Scientist: The target is a cyclic nucleotide-binding domain-containing protein from Euzebya.

Target sequence: MRDAITAPDDLRPSTCLRIGLTLDEALAPPVLPIPLDPSEVDVARRMFTIVSVTDGDRLAVPGPPSPRAFVIVSGRAVASRPGHRDLVISRGTTIGLRCMRQRRIQLRTVHALTDMQLLLIRCSAADQLDAALPRLATALDRCVDGACS

Starting minibinder: GLPREYLENPEFVAWLRRVFAPFRGAGLSDAELKRRVRRRLEELRLAEEDIAWIADNAAEFQAELARRQ

In silico complex, binder last:
Amino acid sequence: MRDAITAPDDLRPSTCLRIGLTLDEALAPPVLPIPLDPSEVDVARRMFTIVSVTDGDRLAVPGPPSPRAFVIVSGRAVASRPGHRDLVISRGTTIGLRCMRQRRIQLRTVHALTDMQLLLIRCSAADQLDAALPRLATALDRCVDGACS
Amino acid sequence: GLPREYLENPEFVAWLRRVFAPFRGAGLSDAELKRRVRRRLEELRLAEEDIAWIADNAAEFQAELARRQ
């Protein structure tokens, strides 16, 4: 049964290949909380951009809502609040979006624990979410958010 | 009471200083400070829950910020 030898090498080369998602791949579950139909994807492409951050980068700080918010595509971050247990967050968690949309104070510092890919949305586009992507807006409001409650 | 753990975060303290800056040294009563802080936070369009949290403790925040300078 020598034919089965090659599968492990295909899955785990000695140097791991890093494969980032394209924007279209990221605009779907499990990054987003719901699937989007094609017309919704066209709108979402104009509202989100995909970005990379480096291990250790600061993604949120306590205080007023940031003009930028994120959805985690890949990698991990830590959300911390003095006197509270750290929360490790990953794919599908939002960072600062609930604070931005609800005008709530950010309560946690968020730092990247790994290199990460994120969907970025700015406050100007987020203000249009209810009108442009109402199903997605409702679903995103229910996501865990690393920067606030 | 005052949520003291936030005063250990320098970014949060910096933001609070900006909120309170117009009222530093103005000689406001506690009630006047509360009203002005509330109005300033309302202009930032924060949610009422957060406005009340800061404004109801405004005198304590201002005193603590002054002590830390």

Colleague: All the structures and binding outcomes we discuss are computed predictions, not measurements.

Scientist: The binder's D50, in helix 4, forms a salt bridge with the target's R104, hydrogen-bonds to the backbone of I105 and packs against both. Assume D50N were introduced. Is binding predicted to drop?

Colleague: Yes, it's predicted to drop, and the mutant has no reliable docked position. Asparagine is similar in size but neutral, so losing the attraction to arginine probably matters. The starting design remains our template.

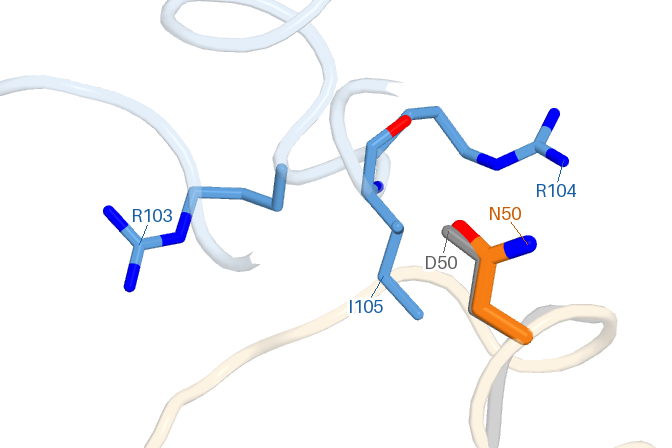
D50N overlaid on the template's pose near the target's R103, R104 and I105, with the old side chain gray, the new one orange and target residues blue. Only one of the repeated predictions is pictured each time, with dashes for its possible hydrogen bonds; the text follows the consensus of the predictions, so the two can differ.

Scientist: The binder's loop residue L46 rests against the target's I105. Would L46E tighten or loosen the predicted grip?

Colleague: Loosen it greatly, leaving the binder's placement uncertain. A charged group is costly to shield from water, which may explain why glutamate suits this nonpolar contact poorly.

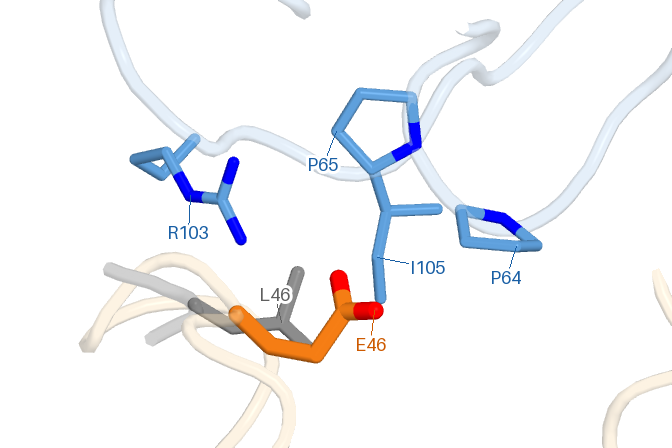
L46E overlaid on the template's pose, with the target's P64, P65, R103 and I105.

Scientist: E49, in binder helix 4, lies against the target's R104 and forms a salt bridge with it. Classify E49K as likely affinity-enhancing, affinity-reducing or neutral.

Colleague: Neutral, by prediction, so the template stays. Lysine still packs against R104 despite bringing two positive charges together. This salt bridge seems dispensable, perhaps because D50 also pairs with that arginine.

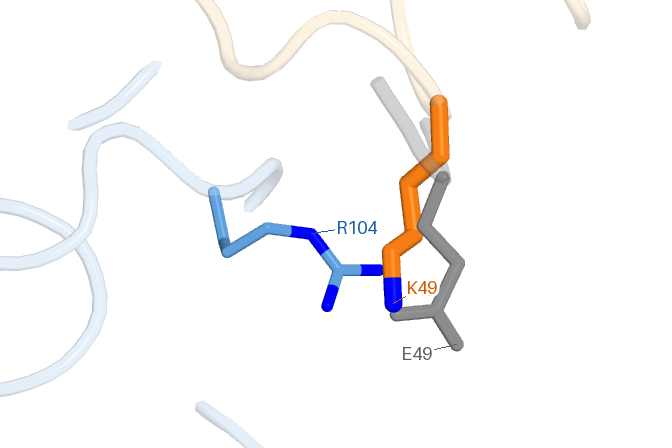
E49K beside the target's R104.

Scientist: Back to the leucine touching the target's I105. Does predicted binding get worse or better with L46V?

Colleague: Worse, most likely, with no dependable binding arrangement. Valine is nonpolar but shorter and branched nearer the backbone, so the position seems to need leucine's reach or shape too.

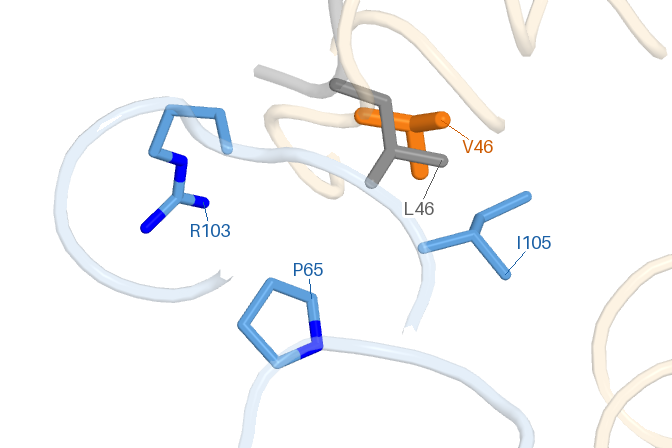
L46V overlaid on the template's pose, with the target's P65, R103 and I105.

Scientist: Suppose that same leucine is replaced through L46D. Is binding expected to fall?

Colleague: Yes, it's expected to fall sharply, and the docking is again unsettled. Aspartate is both short and charged, plausibly combining the drawbacks of valine and glutamate.

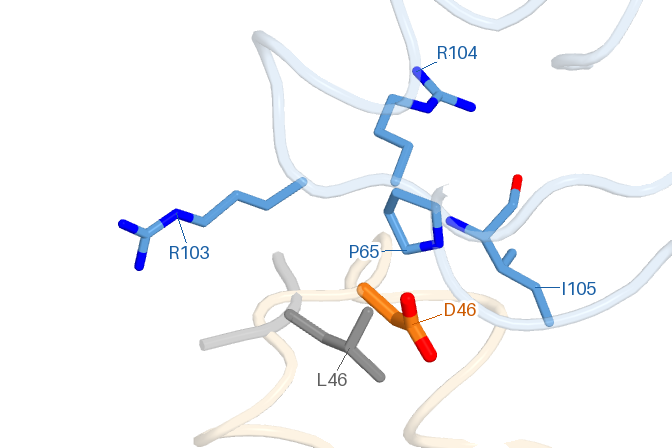
L46D with the target's P65, R103, R104 and I105.

Scientist: Take E11Y, W15I, R45D and E49L together. In binder helix 2, E11 pairs with the target's R58 and touches V61, while W15 covers G63, P64 and I105. The binder's loop residue R45 touches R103 with a backbone hydrogen bond, and E49 pairs with R104. Would the modelled grip tighten or loosen?

Colleague: It loosens considerably, and no trustworthy pose emerges. Two salt-bridging side chains and a large aromatic ring go at once, so no single substitution can be blamed.

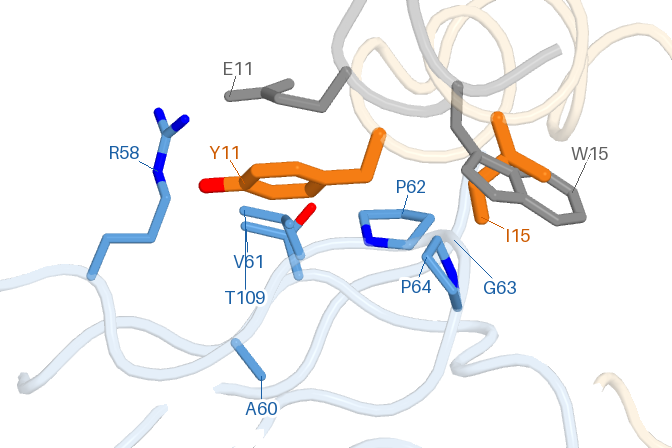
E11Y and W15I overlaid on the template's pose, with the target's R58, V61, P62, G63 and P64 among the residues shown.

Scientist: How would you classify E11M alone, replacing the glutamate that meets the target's R58 and V61?

Colleague: Affinity-reducing, the prediction says, and the bound position is unclear. Methionine could offer packing but cannot form a salt bridge, which suggests the charge is useful.

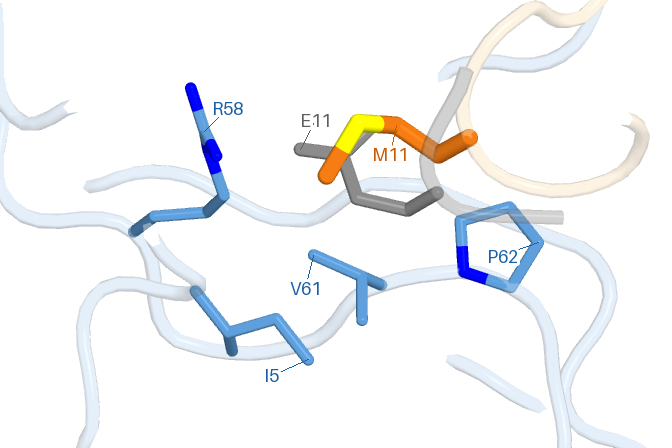
E11M with the target's I5, R58, V61 and P62.

Scientist: The binder's W15 spans the target's G63, P64 and I105. Is binding likely worse or better with W15T?

Colleague: Likely worse, without a convincing pose. Glycine and proline offer a surface that a flat ring can lie on, and threonine is probably too small to cover it.

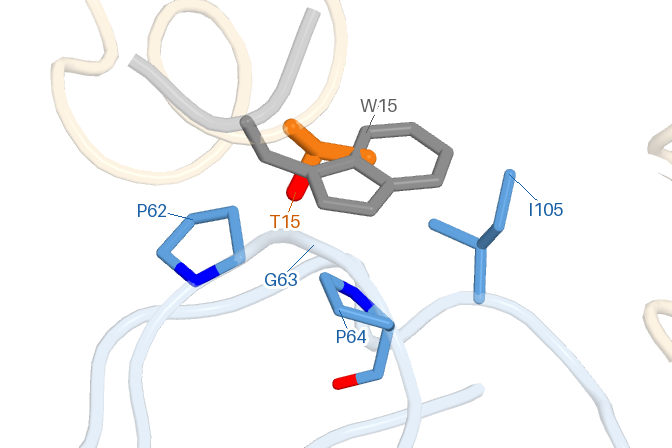
W15T overlaid on the template's pose, with the target's P62, G63, P64 and I105.

Scientist: E5, in binder helix 1, leans on the target's P82. Assume E5A were introduced. Is binding predicted to drop?

Colleague: No, it's predicted to rise, and this mutant becomes the template. Alanine still touches P82, so the contacts don't explain the gain. It may help by favoring the helix or removing a charge beside the nonpolar proline.

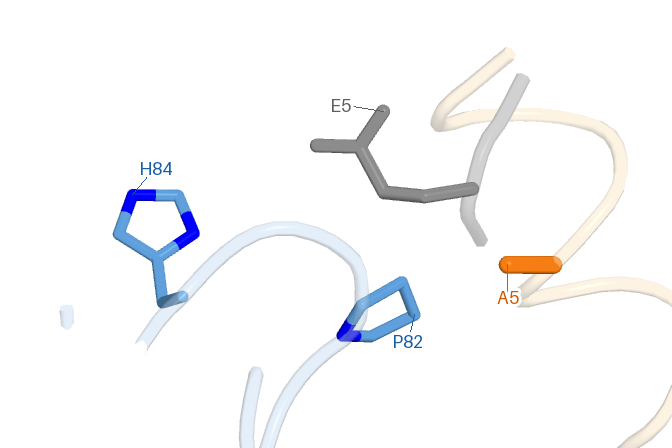
E5A with the target's P82 and H84.

Scientist: On that template, would D50I strengthen or weaken the predicted hold? The aspartate engages the target's R104 and the I105 backbone.

Colleague: Weaken it greatly, and the binder can't be placed with confidence. Isoleucine's side chain can make neither a salt bridge nor a hydrogen bond, and nonpolar bulk apparently doesn't compensate.

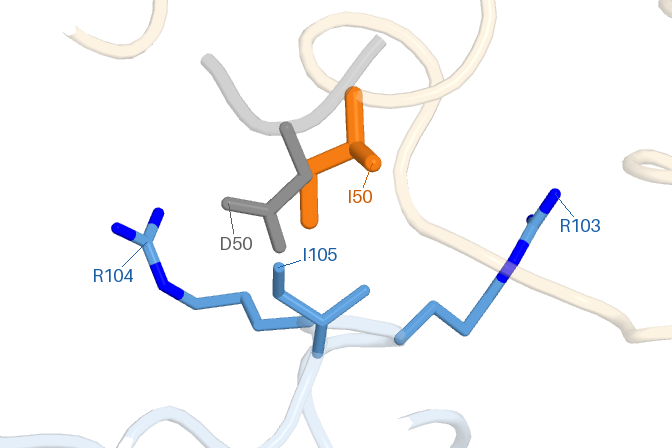
D50I with the target's R103, R104 and I105.

Scientist: And D50T, replacing the same aspartate: enhancing, reducing or neutral?

Colleague: Strongly affinity-reducing in the prediction, with the pose in doubt. Threonine can hydrogen-bond, but like asparagine it lacks the charge, so polarity alone seems insufficient.

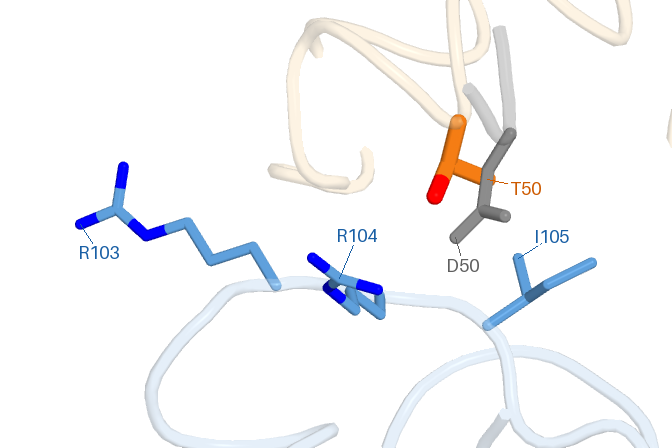
D50T with the target's R103, R104 and I105.

Scientist: The binder's N9, in the loop after helix 1, now only grazes the target's P62. Does binding get worse or better with N9I?

Colleague: Much better, most likely. Isoleucine packs against both P62 and P82 of the target. Proline rings are largely hydrocarbon, so a nonpolar side chain bridging them probably buries surface that asparagine leaves unused. The template now carries E5A and N9I.

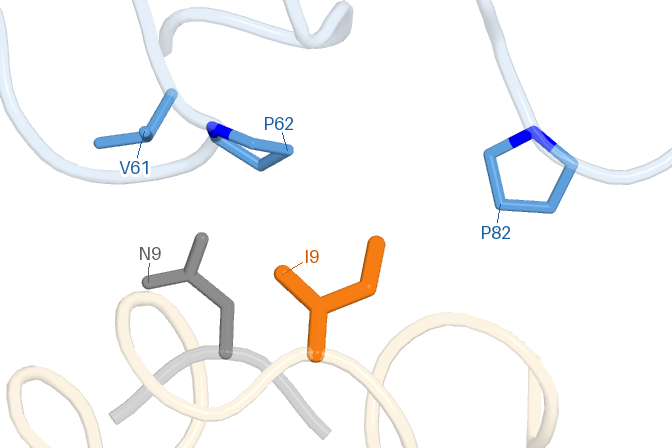
N9I with the target's V61, P62 and P82.

Scientist: D50 still holds the target's R104 and I105. Assume D50P were introduced. Does predicted binding decline?

Colleague: Yes, steeply. Proline keeps only the packing on I105. The binder's A47 also stops packing against R104, and its L44 loses a backbone hydrogen bond to the target's R103. Beyond removing the charge, proline may distort this end of helix 4.

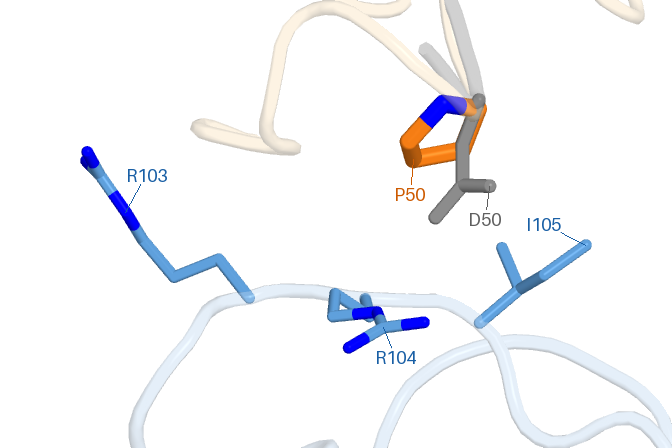
D50P with the target's R103, R104 and I105.

Scientist: In this template, W15 lies on the target's P64 and I105. Would W15L tighten or loosen the expected grip?

Colleague: Loosen it a great deal. Leucine reaches P64 but not I105. The binder's I9 comes off the target's P82, and its L46 comes off P65, although its W53 gains contact with the target's L107. As with threonine, the side chain looks too small, and the binder seems to shift in response.

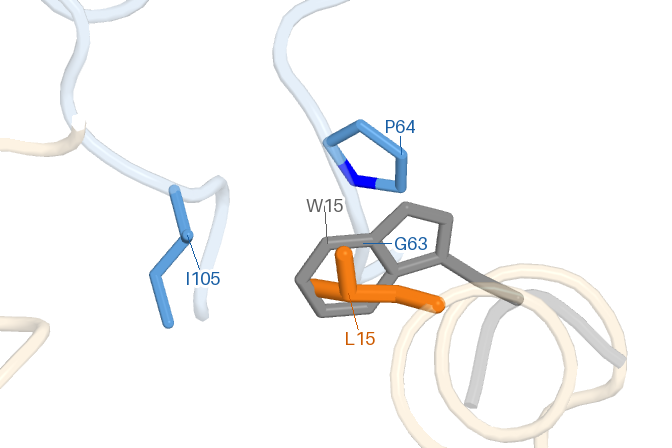
W15L with the target's G63, P64 and I105.

Scientist: The binder's L46 now packs against the target's P65. How does L46A classify?

Colleague: As strongly affinity-reducing, by prediction. Alanine loses P65 and merely brushes the target's R103, while the binder's I9 loses P82. That fits the other substitutions here: a sizeable nonpolar side chain seems to help seat the whole binder.

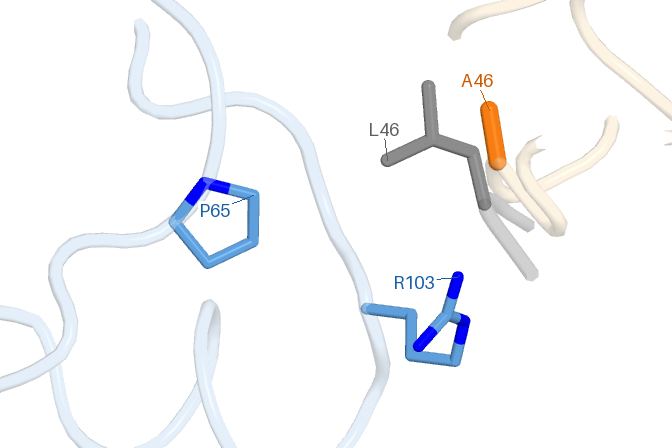
L46A with the target's P65 and R103.

Scientist: E11 still pairs with the target's R58 and touches V61. With E5A and N9I in place, is predicted binding worse or better with E11M?

Colleague: Far worse. This time there is a pose to inspect: methionine keeps the V61 contact, but the salt bridge is gone. The added packing at I9 apparently can't replace it.

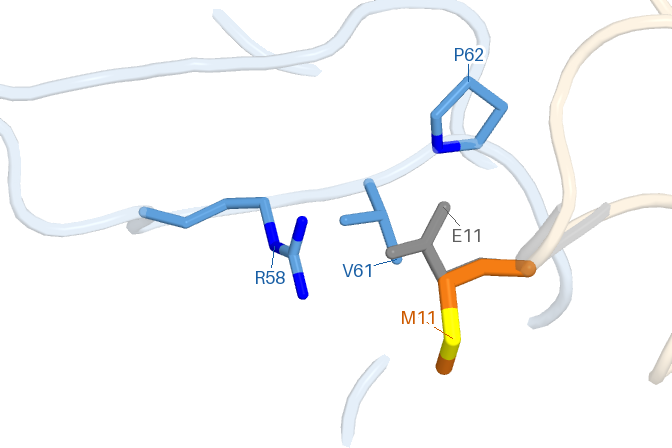
E11M with the target's R58, V61 and P62.

Scientist: Suppose E11I replaces that glutamate instead. Is binding predicted to drop?

Colleague: Yes, by a wide margin. Isoleucine also touches the target's V61 without pairing with R58. Two differently shaped nonpolar residues fare alike, pointing to the missing charge.

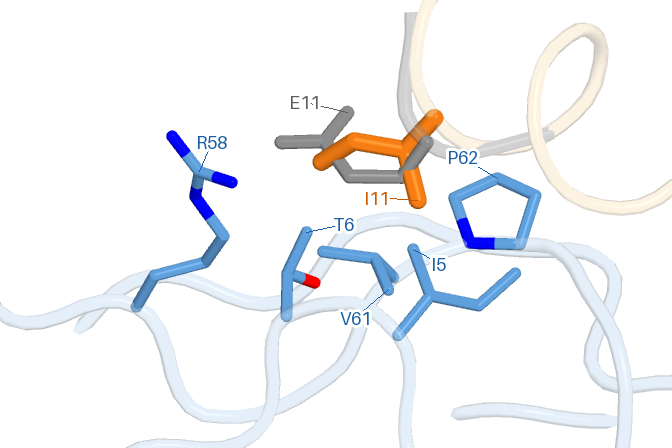
E11I with the target's I5, T6, R58, V61 and P62.

Scientist: Consider G1S, R17Q, R18E and L44D together. The binder's G1, at its N-terminus, and R17 and R18, in helix 2, have no lasting target contact. L44, in helix 3, hydrogen-bonds through its backbone to the target's R103. Would the predicted grip tighten or loosen?

Colleague: Tighten, and all four enter the template. D44 keeps the backbone bond, the other three still make no stable contact, and the binder's F12 loses touch with the target's G63. The contacts don't account for the gain. A more negative binder may suit this arginine-rich site, but no one substitution can take the credit.

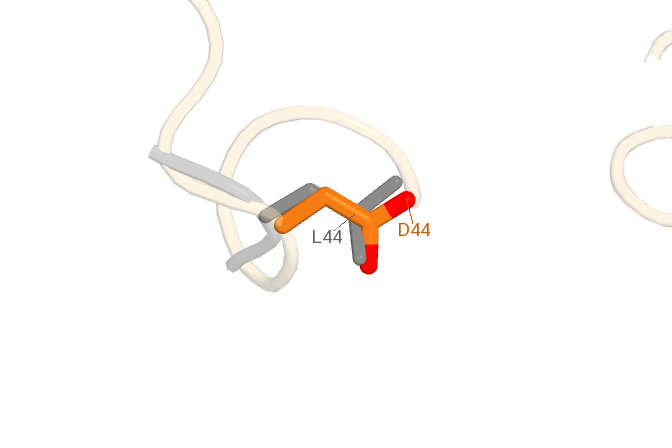
L44D, with no target residue near enough to be drawn.

Scientist: Take D44E, R45E, E49D and D50T. The binder's D44 has that backbone bond to the target's R103, which R45 only skims. E49 and D50 both pair with R104, and D50 also holds I105. Is the combination enhancing, reducing or neutral?

Colleague: It's predicted to reduce affinity heavily, so the template stands. E44 has no lasting contact, though E45 gains packing, a backbone hydrogen bond and a salt bridge with R103. D49 still pairs with R104. T50 keeps the packing and hydrogen bond with I105 but loses R104, and the binder's I54 comes off I105. D50T is the main suspect given its earlier result alone, though the others may contribute.

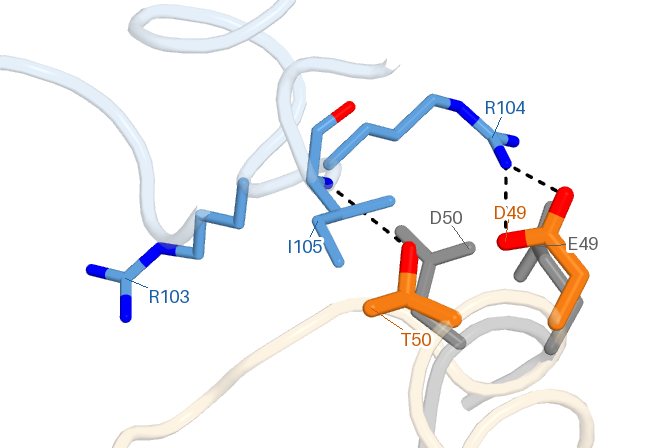
D50T and E49D with the target's R103, R104 and I105.

Scientist: Which design comes out best overall?

Colleague: The one carrying G1S, E5A, N9I, R17Q, R18E and L44D. It has a confidently modelled interface and is predicted to bind far better than the start.

Final sequence: SLPRAYLEIPEFVAWLQEVFAPFRGAGLSDAELKRRVRRRLEEDRLAEEDIAWIADNAAEFQAELARRQ

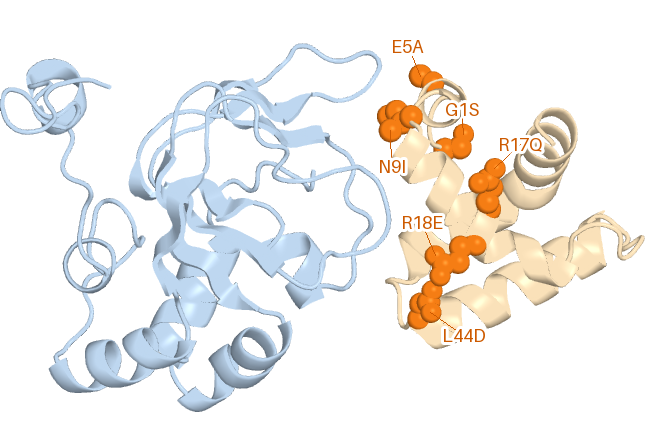
The final complex, with the target pale blue, the binder pale orange and side chains that differ from the start as orange spheres.

Scientist: What does this target want from a binder?

Colleague: The predictions favor nonpolar cover for its proline-rich loops, plus well-placed acids. On the binder, that means isoleucine at 9 between the target's P62 and P82, alanine at 5 against P82, tryptophan at 15 across G63, P64 and I105, and leucine at 46 against P65. They favor E11 for the target's R58, and D50 for R104 and the I105 backbone, while position 49 tolerates even a reversed charge.

The binder's Y6, F12, W53 and I54 add packing, and the backbones of its D44 and A47 hydrogen-bond to the target's R103. Of these, only position 44 is varied, and never alone. The predictions argue against removing the acid at 11 or 50, shrinking the side chain at 15 or 46, or putting a negative charge at 46.